Client: The target is a helix-turn-helix transcriptional regulator from Arcobacteraceae.

Target sequence: MTSTLNDKKETPKYMRATQLVKHLGIGKSTLYYYIKENKIPKGKKISERVVVFEVAEVEKALFGEELSNG

Starting minibinder: SRRRRAYRRFLRLRRRLRRYVRRHGASHLLPRIDRIRDFFEEGKAGSPEALAWQRAVFDELMELEDDPSEEAVRMHYELLEIVEEANQ

Folding the sequences together gives this model.
Amino acid sequence: MTSTLNDKKETPKYMRATQLVKHLGIGKSTLYYYIKENKIPKGKKISERVVVFEVAEVEKALFGEELSNG
Amino acid sequence: SRRRRAYRRFLRLRRRLRRYVRRHGASHLLPRIDRIRDFFEEGKAGSPEALAWQRAVFDELMELEDDPSEEAVRMHYELLEIVEEANQ
């Protein structure tokens, strides 16, 4: 059953830090600590003042296959 | 001592933090930054309460911009190092 069109809109492929931390349930200080420790890939700078994070890669790094594929 | 050196490093960092929050119109954070100093003076730097407090301060400080400035991130990292030094 495809109920469908809006399911993908609930989780954007990319997020800026403010949206990402709300999505993950953490704070920005924790996000940047994890980046410093190489637990989360740093974001991609797409302009001088905008950095975006690929949500699937961040979730994989924190919760996904990292432990089982390690 | 490492504790005394960490405290002096924090006092220098505090000056940078105060300038940063004033520049951004966020002077309401000044007393909360000073509570971090109190934790150092009480020998509680690195305790769960102190760590939670400093995280909250930096979460608010980093919310001043959508993408935190390099200066904000460096100050956060410096505080983490100072706290580690104080507890070695």

Consultant: The structures and binding effects here come from a prediction model, so they are presumably sensible guesses, but none is measured.

Client: What does M62E do in the binder's third helix?

Consultant: Predicted affinity decreases sharply. M62 rests against the target's K28 and S29, and its backbone hydrogen-bonds to K28. With glutamate there, the model finds no reliable way to dock the binder. An acid near a lysine might sound attractive, but this spot probably needs methionine's flexible, nonpolar chain for packing.

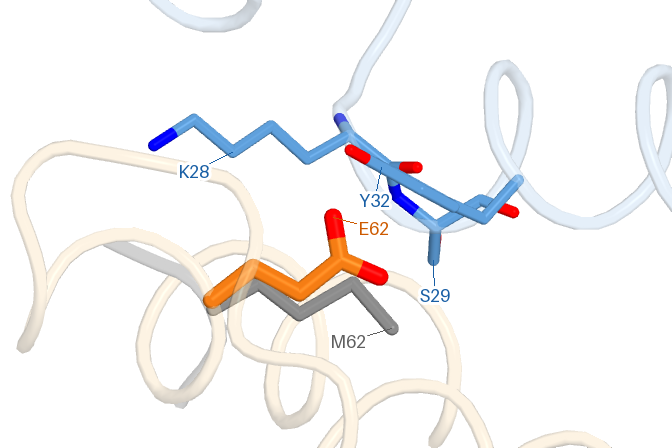
M62E laid onto the starting pose, with the old side chain gray, the new one orange and target residues K28, S29 and Y32 blue. Only one of the repeated predictions is pictured each time, with dashes for its possible hydrogen bonds; the text counts only contacts that most of the models share.

Client: How about D66K, in the binder loop after that helix?

Consultant: That also brings a large decrease in predicted affinity. D66 hydrogen-bonds to the target's K28 through its backbone, while the mutant has no dependable placement. Lysine offers the same backbone groups, so charge is the likelier cause: it puts a positive group near the target's R16 and K28.

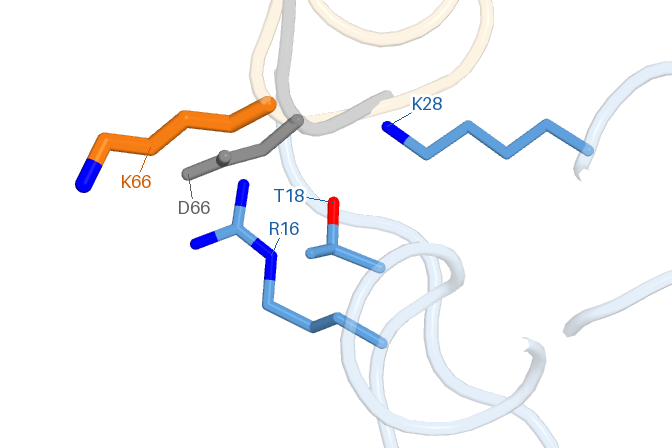
D66K superimposed on the starting pose, beside target residues R16, T18 and K28.

Client: And H76R, in the binder's fourth helix?

Consultant: Predicted affinity decreases, so the start remains the best design so far. H76 sits against the target's S29, and with arginine the bound arrangement becomes uncertain. A long, charged side chain may fit poorly in a space that suits a compact ring.

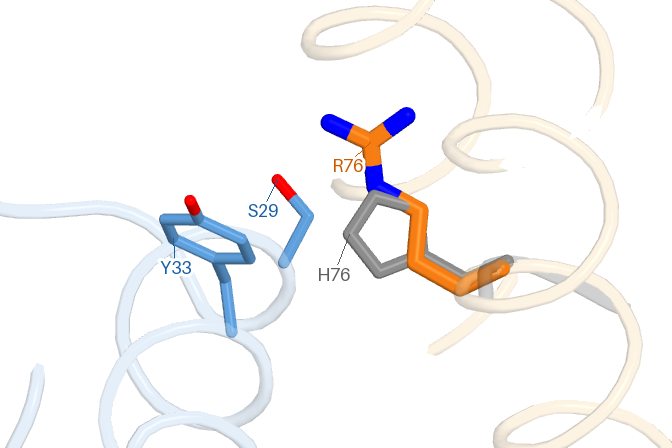
H76R overlaid on the starting pose, with target residues S29 and Y33.

Client: What happens with E81D, farther along that helix?

Consultant: Predicted affinity increases. E81 has no consistent contact with the target, whereas D81 forms a salt bridge to the target's K36, and the binder's L80 now packs against that lysine too. The shorter side chain may let this end of the helix settle better, though that doesn't show the bridge itself is responsible. The swap is carried forward.

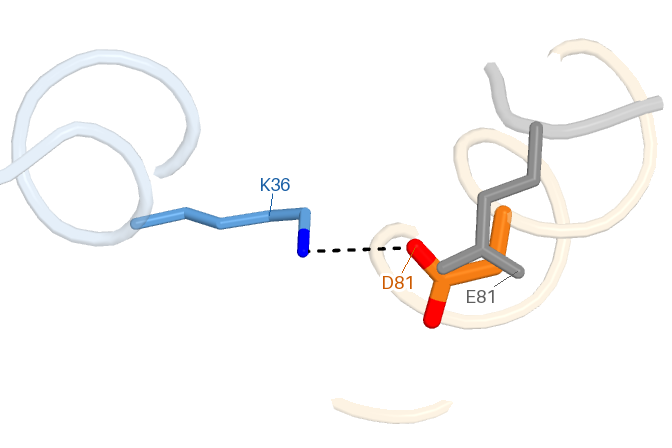
E81D beside target residue K36.

Client: What about the same kind of swap in the third helix, E63D?

Consultant: There is a large increase in predicted affinity, and this mutant becomes the best design so far. Both glutamate and aspartate lie against the target's K28 and form a salt bridge with it, so the contacts don't explain the gain. Possibly aspartate, one carbon shorter, holds the charge in place with less flexibility to lose on binding.

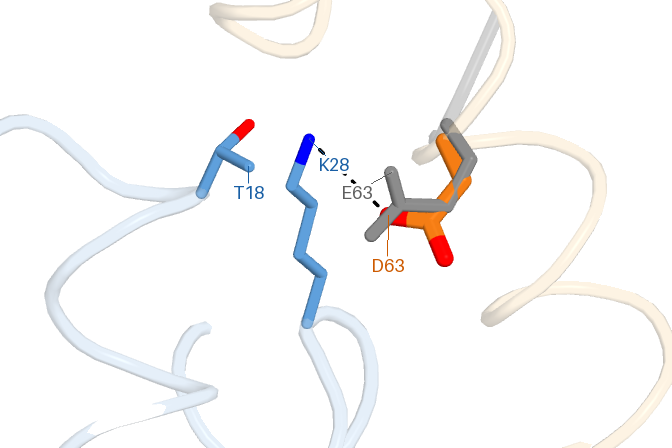
E63D with target residues T18 and K28.

Client: How does R55F, earlier in the third helix, fare?

Consultant: It increases predicted affinity. R55 engages the target only through a hydrogen bond from its backbone to S29. Phenylalanine keeps that bond and adds packing against the target's S29, T30 and Y33. The ring probably covers this patch of helix better than a charged, mobile arginine does. R55F joins E63D and E81D in the best design so far.

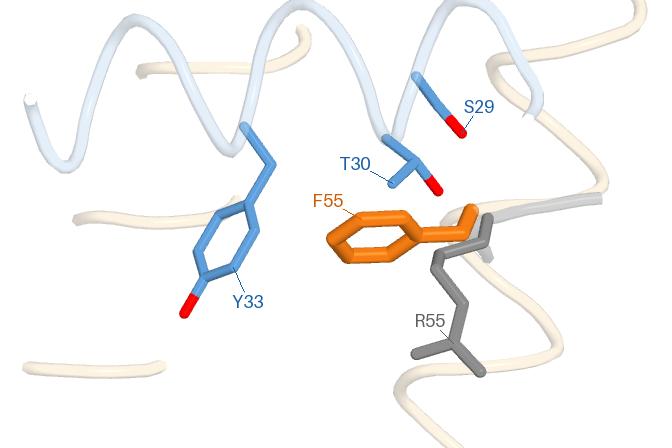
R55F with target residues S29, T30 and Y33.

Client: On that background, what does M62Q do?

Consultant: Predicted affinity decreases steeply. M62 now packs against the target's K28, S29 and Y32, and glutamine loses the Y32 contact. The binder's loop shifts as well: D66 loses its backbone hydrogen bonds to the target's T18 and K28, and D67 trades its salt bridge with the target's R16 for a backbone hydrogen bond. New loop packing against the target's A17 and V51 doesn't compensate. A polar amide seems a poor substitute for methionine beside the tyrosine ring.

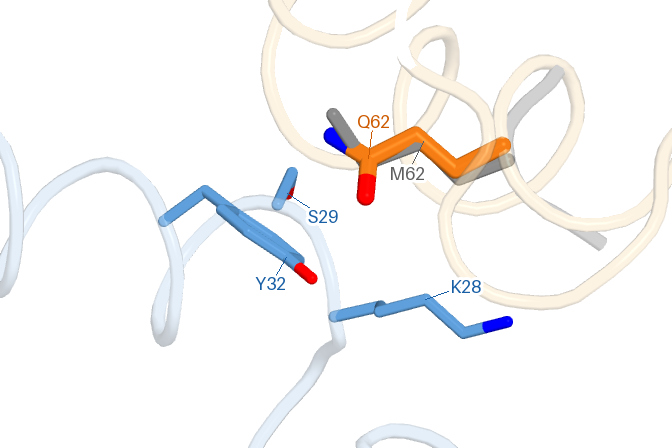
M62Q with target residues K28, S29 and Y32.

Client: And M62E, this time in the best design so far?

Consultant: Again the decrease in predicted affinity is large. Methionine's packing against the target's K28, S29 and Y32 gives way to a complex the model can't place with confidence. Since neutral glutamine also fares badly, the problem is probably lost nonpolar packing and not just added charge.

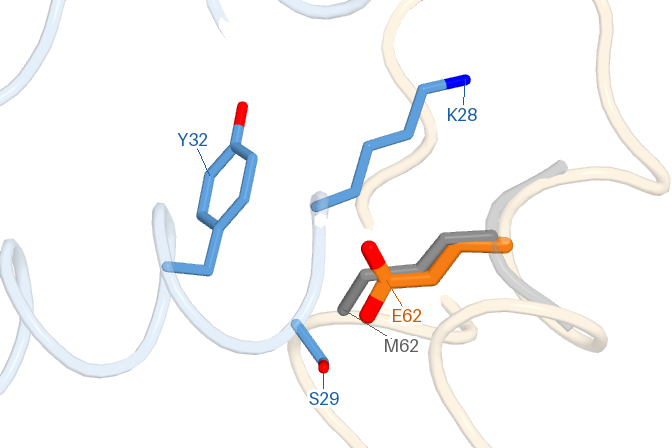
M62E laid onto the earlier design's pose, with target residues K28, S29 and Y32.

Client: What does D59L do, a helical turn away?

Consultant: It greatly decreases predicted affinity, leaving no convincing bound structure. D59 nestles against the target's G27 and hydrogen-bonds to the backbone of K28 and S29, as well as to the S29 side chain. Those residues begin a target helix, where exposed backbone NH groups favor a negatively charged acceptor. Leucine has a similar branched shape but cannot accept hydrogen bonds, which likely accounts for the loss.

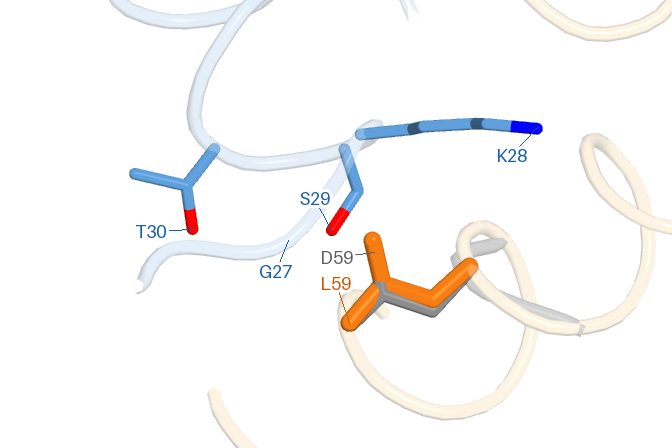
D59L overlaid on the earlier design's pose, with target residues G27, K28, S29 and T30.

Client: What about Y77F in the fourth helix?

Consultant: Predicted affinity is about the same, so Y77 stays. Removing the hydroxyl loses a hydrogen bond to the backbone of the target's Y32, but the ring still lies against Y32 and K36. The binder's M62 and E65 also gain backbone hydrogen bonds to the target's K28. Either the hydroxyl contributes little or those bonds offset its loss.

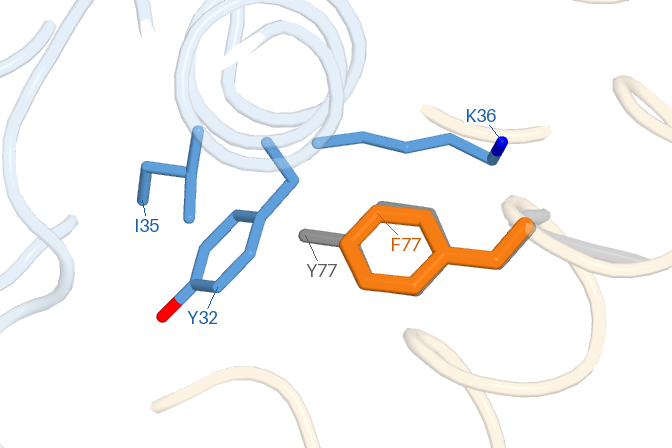
Y77F with target residues Y32, I35 and K36.

Client: How does the D59W mutant compare?

Consultant: Its predicted affinity decreases heavily. Aspartate's hydrogen bonds to the target's K28 and S29 have no clear replacement, as the binder's position becomes unresolved. Tryptophan offers plenty of surface, but it cannot cap the helix as a carboxylate does, and it may be too bulky beside the target's G27.

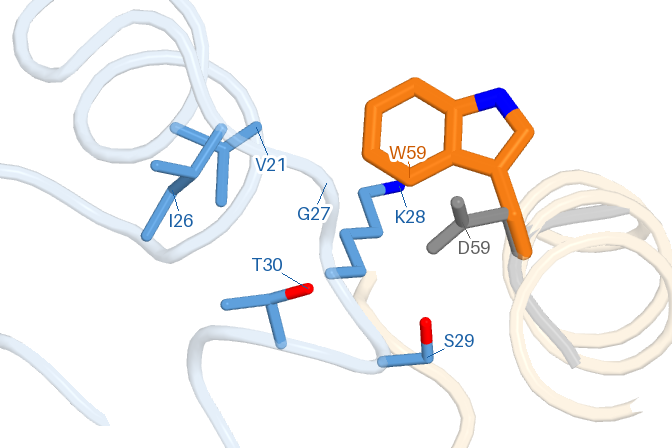
D59W superimposed on the earlier design's pose, with target residues V21, I26, G27, K28, S29 and T30.

Client: And E70Q, near the start of the fourth helix?

Consultant: Predicted affinity holds roughly steady, and the swap isn't kept. E70 forms a salt bridge with K45 on a target strand, while glutamine makes no lasting contact. That bridge appears to be worth little, as is common when water competes for both charges.

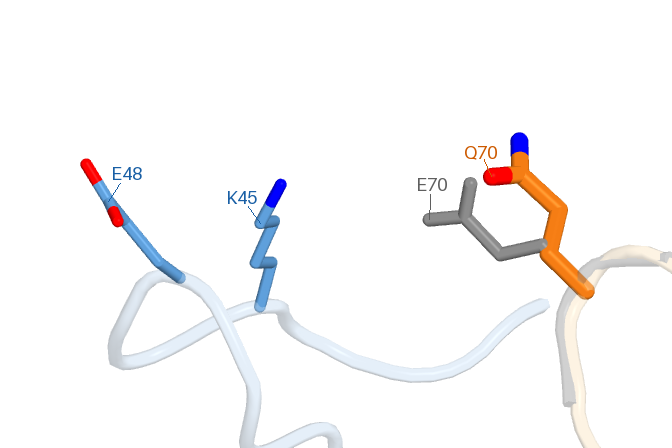
E70Q with target residues K45 and E48.

Client: What comes of H76I?

Consultant: A large decrease in predicted affinity. In the best design so far, H76 touches the target's S29 and hydrogen-bonds to its backbone. Isoleucine keeps no stable contact. The binder's F55 also loses its backbone bond to S29 and its packing against the target's T30, and D59 loses its bond to the backbone of the target's K28. Taken with H76R, this suggests that histidine's shape and polarity together help seat the binder around S29.

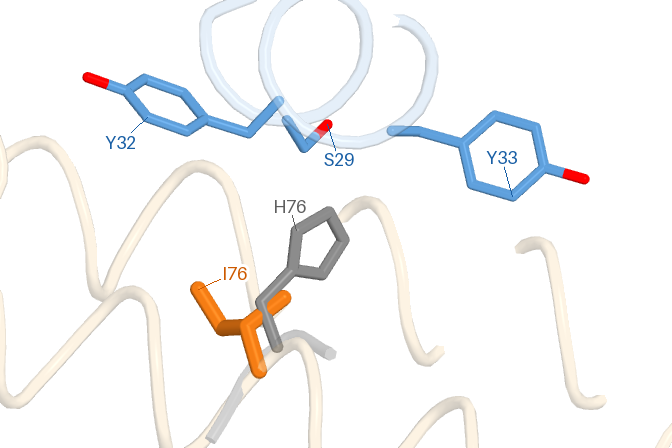
H76I with target residues S29, Y32 and Y33.

Client: Back in the binder's loop, what does D67P do?

Consultant: It leaves predicted affinity essentially unchanged. D67 packs against the target's R16 and pairs with its charge, whereas proline meets the target's R49 and V51. Nearby, binder residues D66 and P68 lose their contacts with the target's K28, while M62 gains a backbone hydrogen bond to it. The loop seems to have an alternative arrangement of similar value, and D67 is retained.

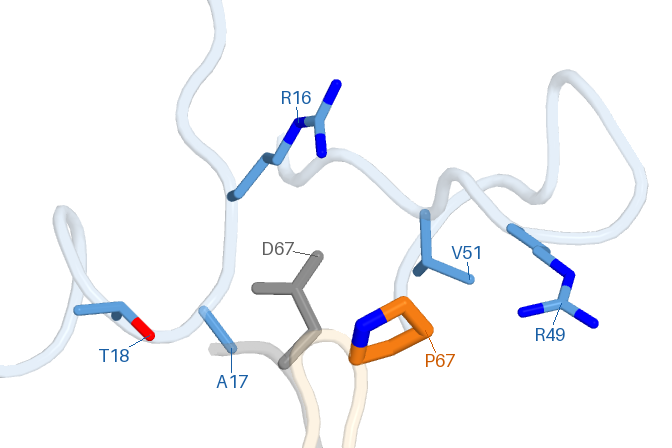
D67P with target residues R16, A17, T18, R49 and V51.

Client: And next to it, P68F?

Consultant: There is no real change in predicted affinity, so P68 stays. Proline lies against the target's A17, K28 and Y32; phenylalanine keeps Y32 and reaches R49 and V51 instead. The binder's D67 loses its salt bridge to the target's R16 but takes over from D66 in making a backbone bond to K28. The gains and losses plausibly cancel.

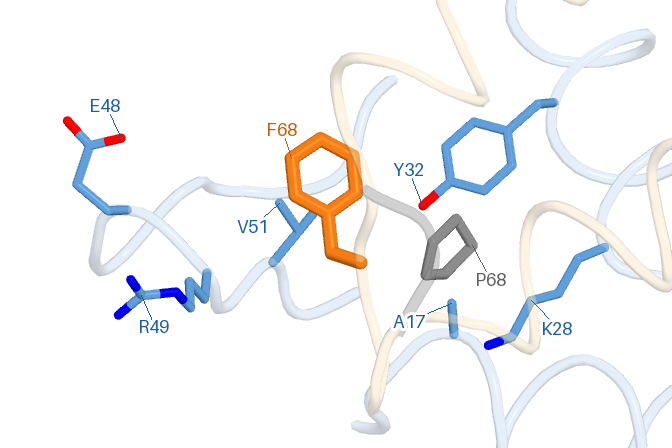
P68F with target residues A17, K28, Y32, E48, R49 and V51.

Client: What is the effect of D81Q?

Consultant: Predicted affinity stays about level, and D81 remains. Its salt bridge to the target's K36 disappears, and glutamine finds no regular partner, though the binder's M62 gains a backbone hydrogen bond to the target's K28. This argues against crediting the earlier E81D gain to the bridge alone. Removing glutamate may have mattered, but the contacts don't settle it.

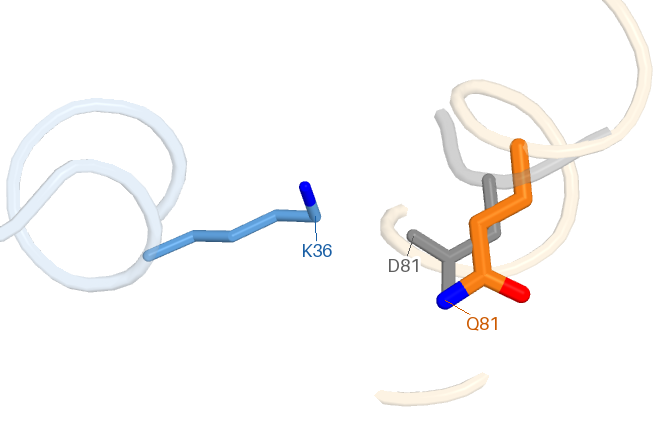
D81Q beside target residue K36.

Client: How about D59I?

Consultant: Predicted affinity decreases sharply, and no trustworthy docking emerges. Like leucine and tryptophan, isoleucine cannot reproduce aspartate's hydrogen bonds to the target's K28 and S29. Such different shapes giving the same outcome points to the missing polar interactions more than to size.

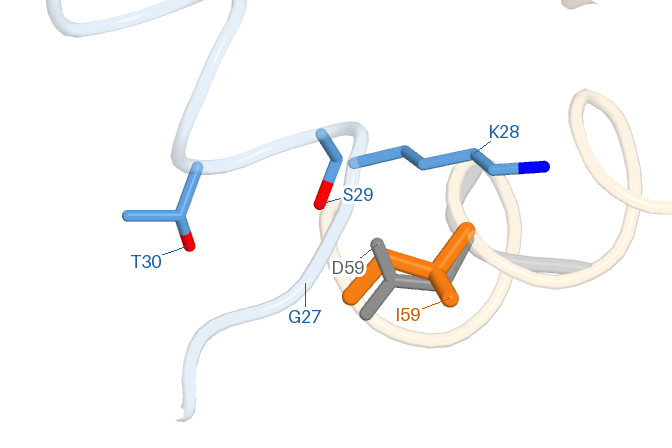
D59I laid onto the earlier design's pose, with target residues G27, K28, S29 and T30.

Client: What does F55D do?

Consultant: It causes a large decrease in predicted affinity. F55 covers the target's S29, T30 and Y33, while aspartate only grazes S29. The binder's M62 also stops packing against S29, and H76 loses its bond to that serine's backbone. New backbone bonds from binder residues M62 and E65 to the target's K28 don't make up for it. With both arginine and aspartate behind phenylalanine, this position appears to favor a broad nonpolar surface.

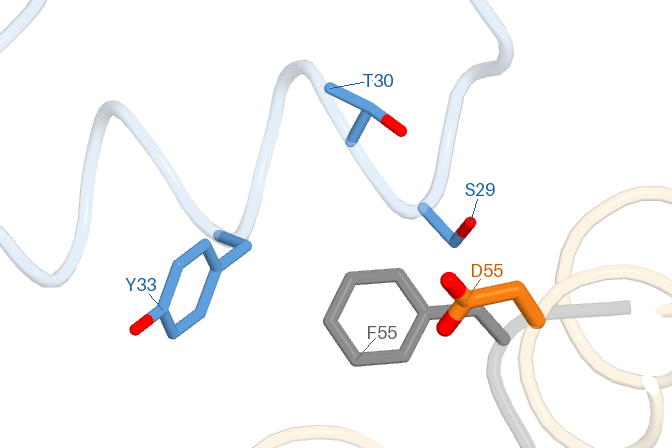
F55D with target residues S29, T30 and Y33.

Client: Which design comes out best overall?

Consultant: The one carrying R55F, E63D and E81D, with a large increase in predicted affinity over the start and a confidently modelled interface.

Its sequence: SRRRRAYRRFLRLRRRLRRYVRRHGASHLLPRIDRIRDFFEEGKAGSPEALAWQFAVFDELMDLEDDPSEEAVRMHYELLDIVEEANQ

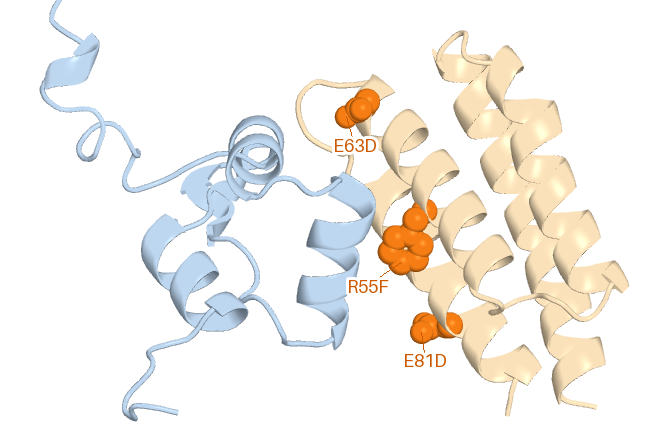
The whole final complex, with the target pale blue, the binder pale orange and the side chains changed by R55F, E63D and E81D as orange spheres.

Client: So what does this target want from a binder?

Consultant: The predictions favor a close fit around the target helix running from K28 to K36, especially at its beginning. On the binder, that means aspartate at 59 to cap the exposed backbone, methionine at 62 to pack against the target's K28, S29 and Y32, and histidine at 76 to hydrogen-bond at S29. They also favor phenylalanine at 55 over the target's T30 and Y33, and aspartate over glutamate at 63, beside K28.

The surrounding binder positions look more tolerant. Aspartate beats glutamate at 81, though glutamine does about as well, and either tyrosine or phenylalanine serves at 77. The salt bridges from 67 and 70 can each be given up, and 68 accepts an aromatic ring.

The predictions disfavor hydrophobic residues at 59, glutamate or glutamine at 62, arginine or isoleucine at 76, and lysine at 66 near the target's positive charges. Although this target surface is rich in lysine and arginine, an acid is not favored everywhere: at binder positions 55 and 62, putting one in place of nonpolar packing sharply decreases predicted affinity.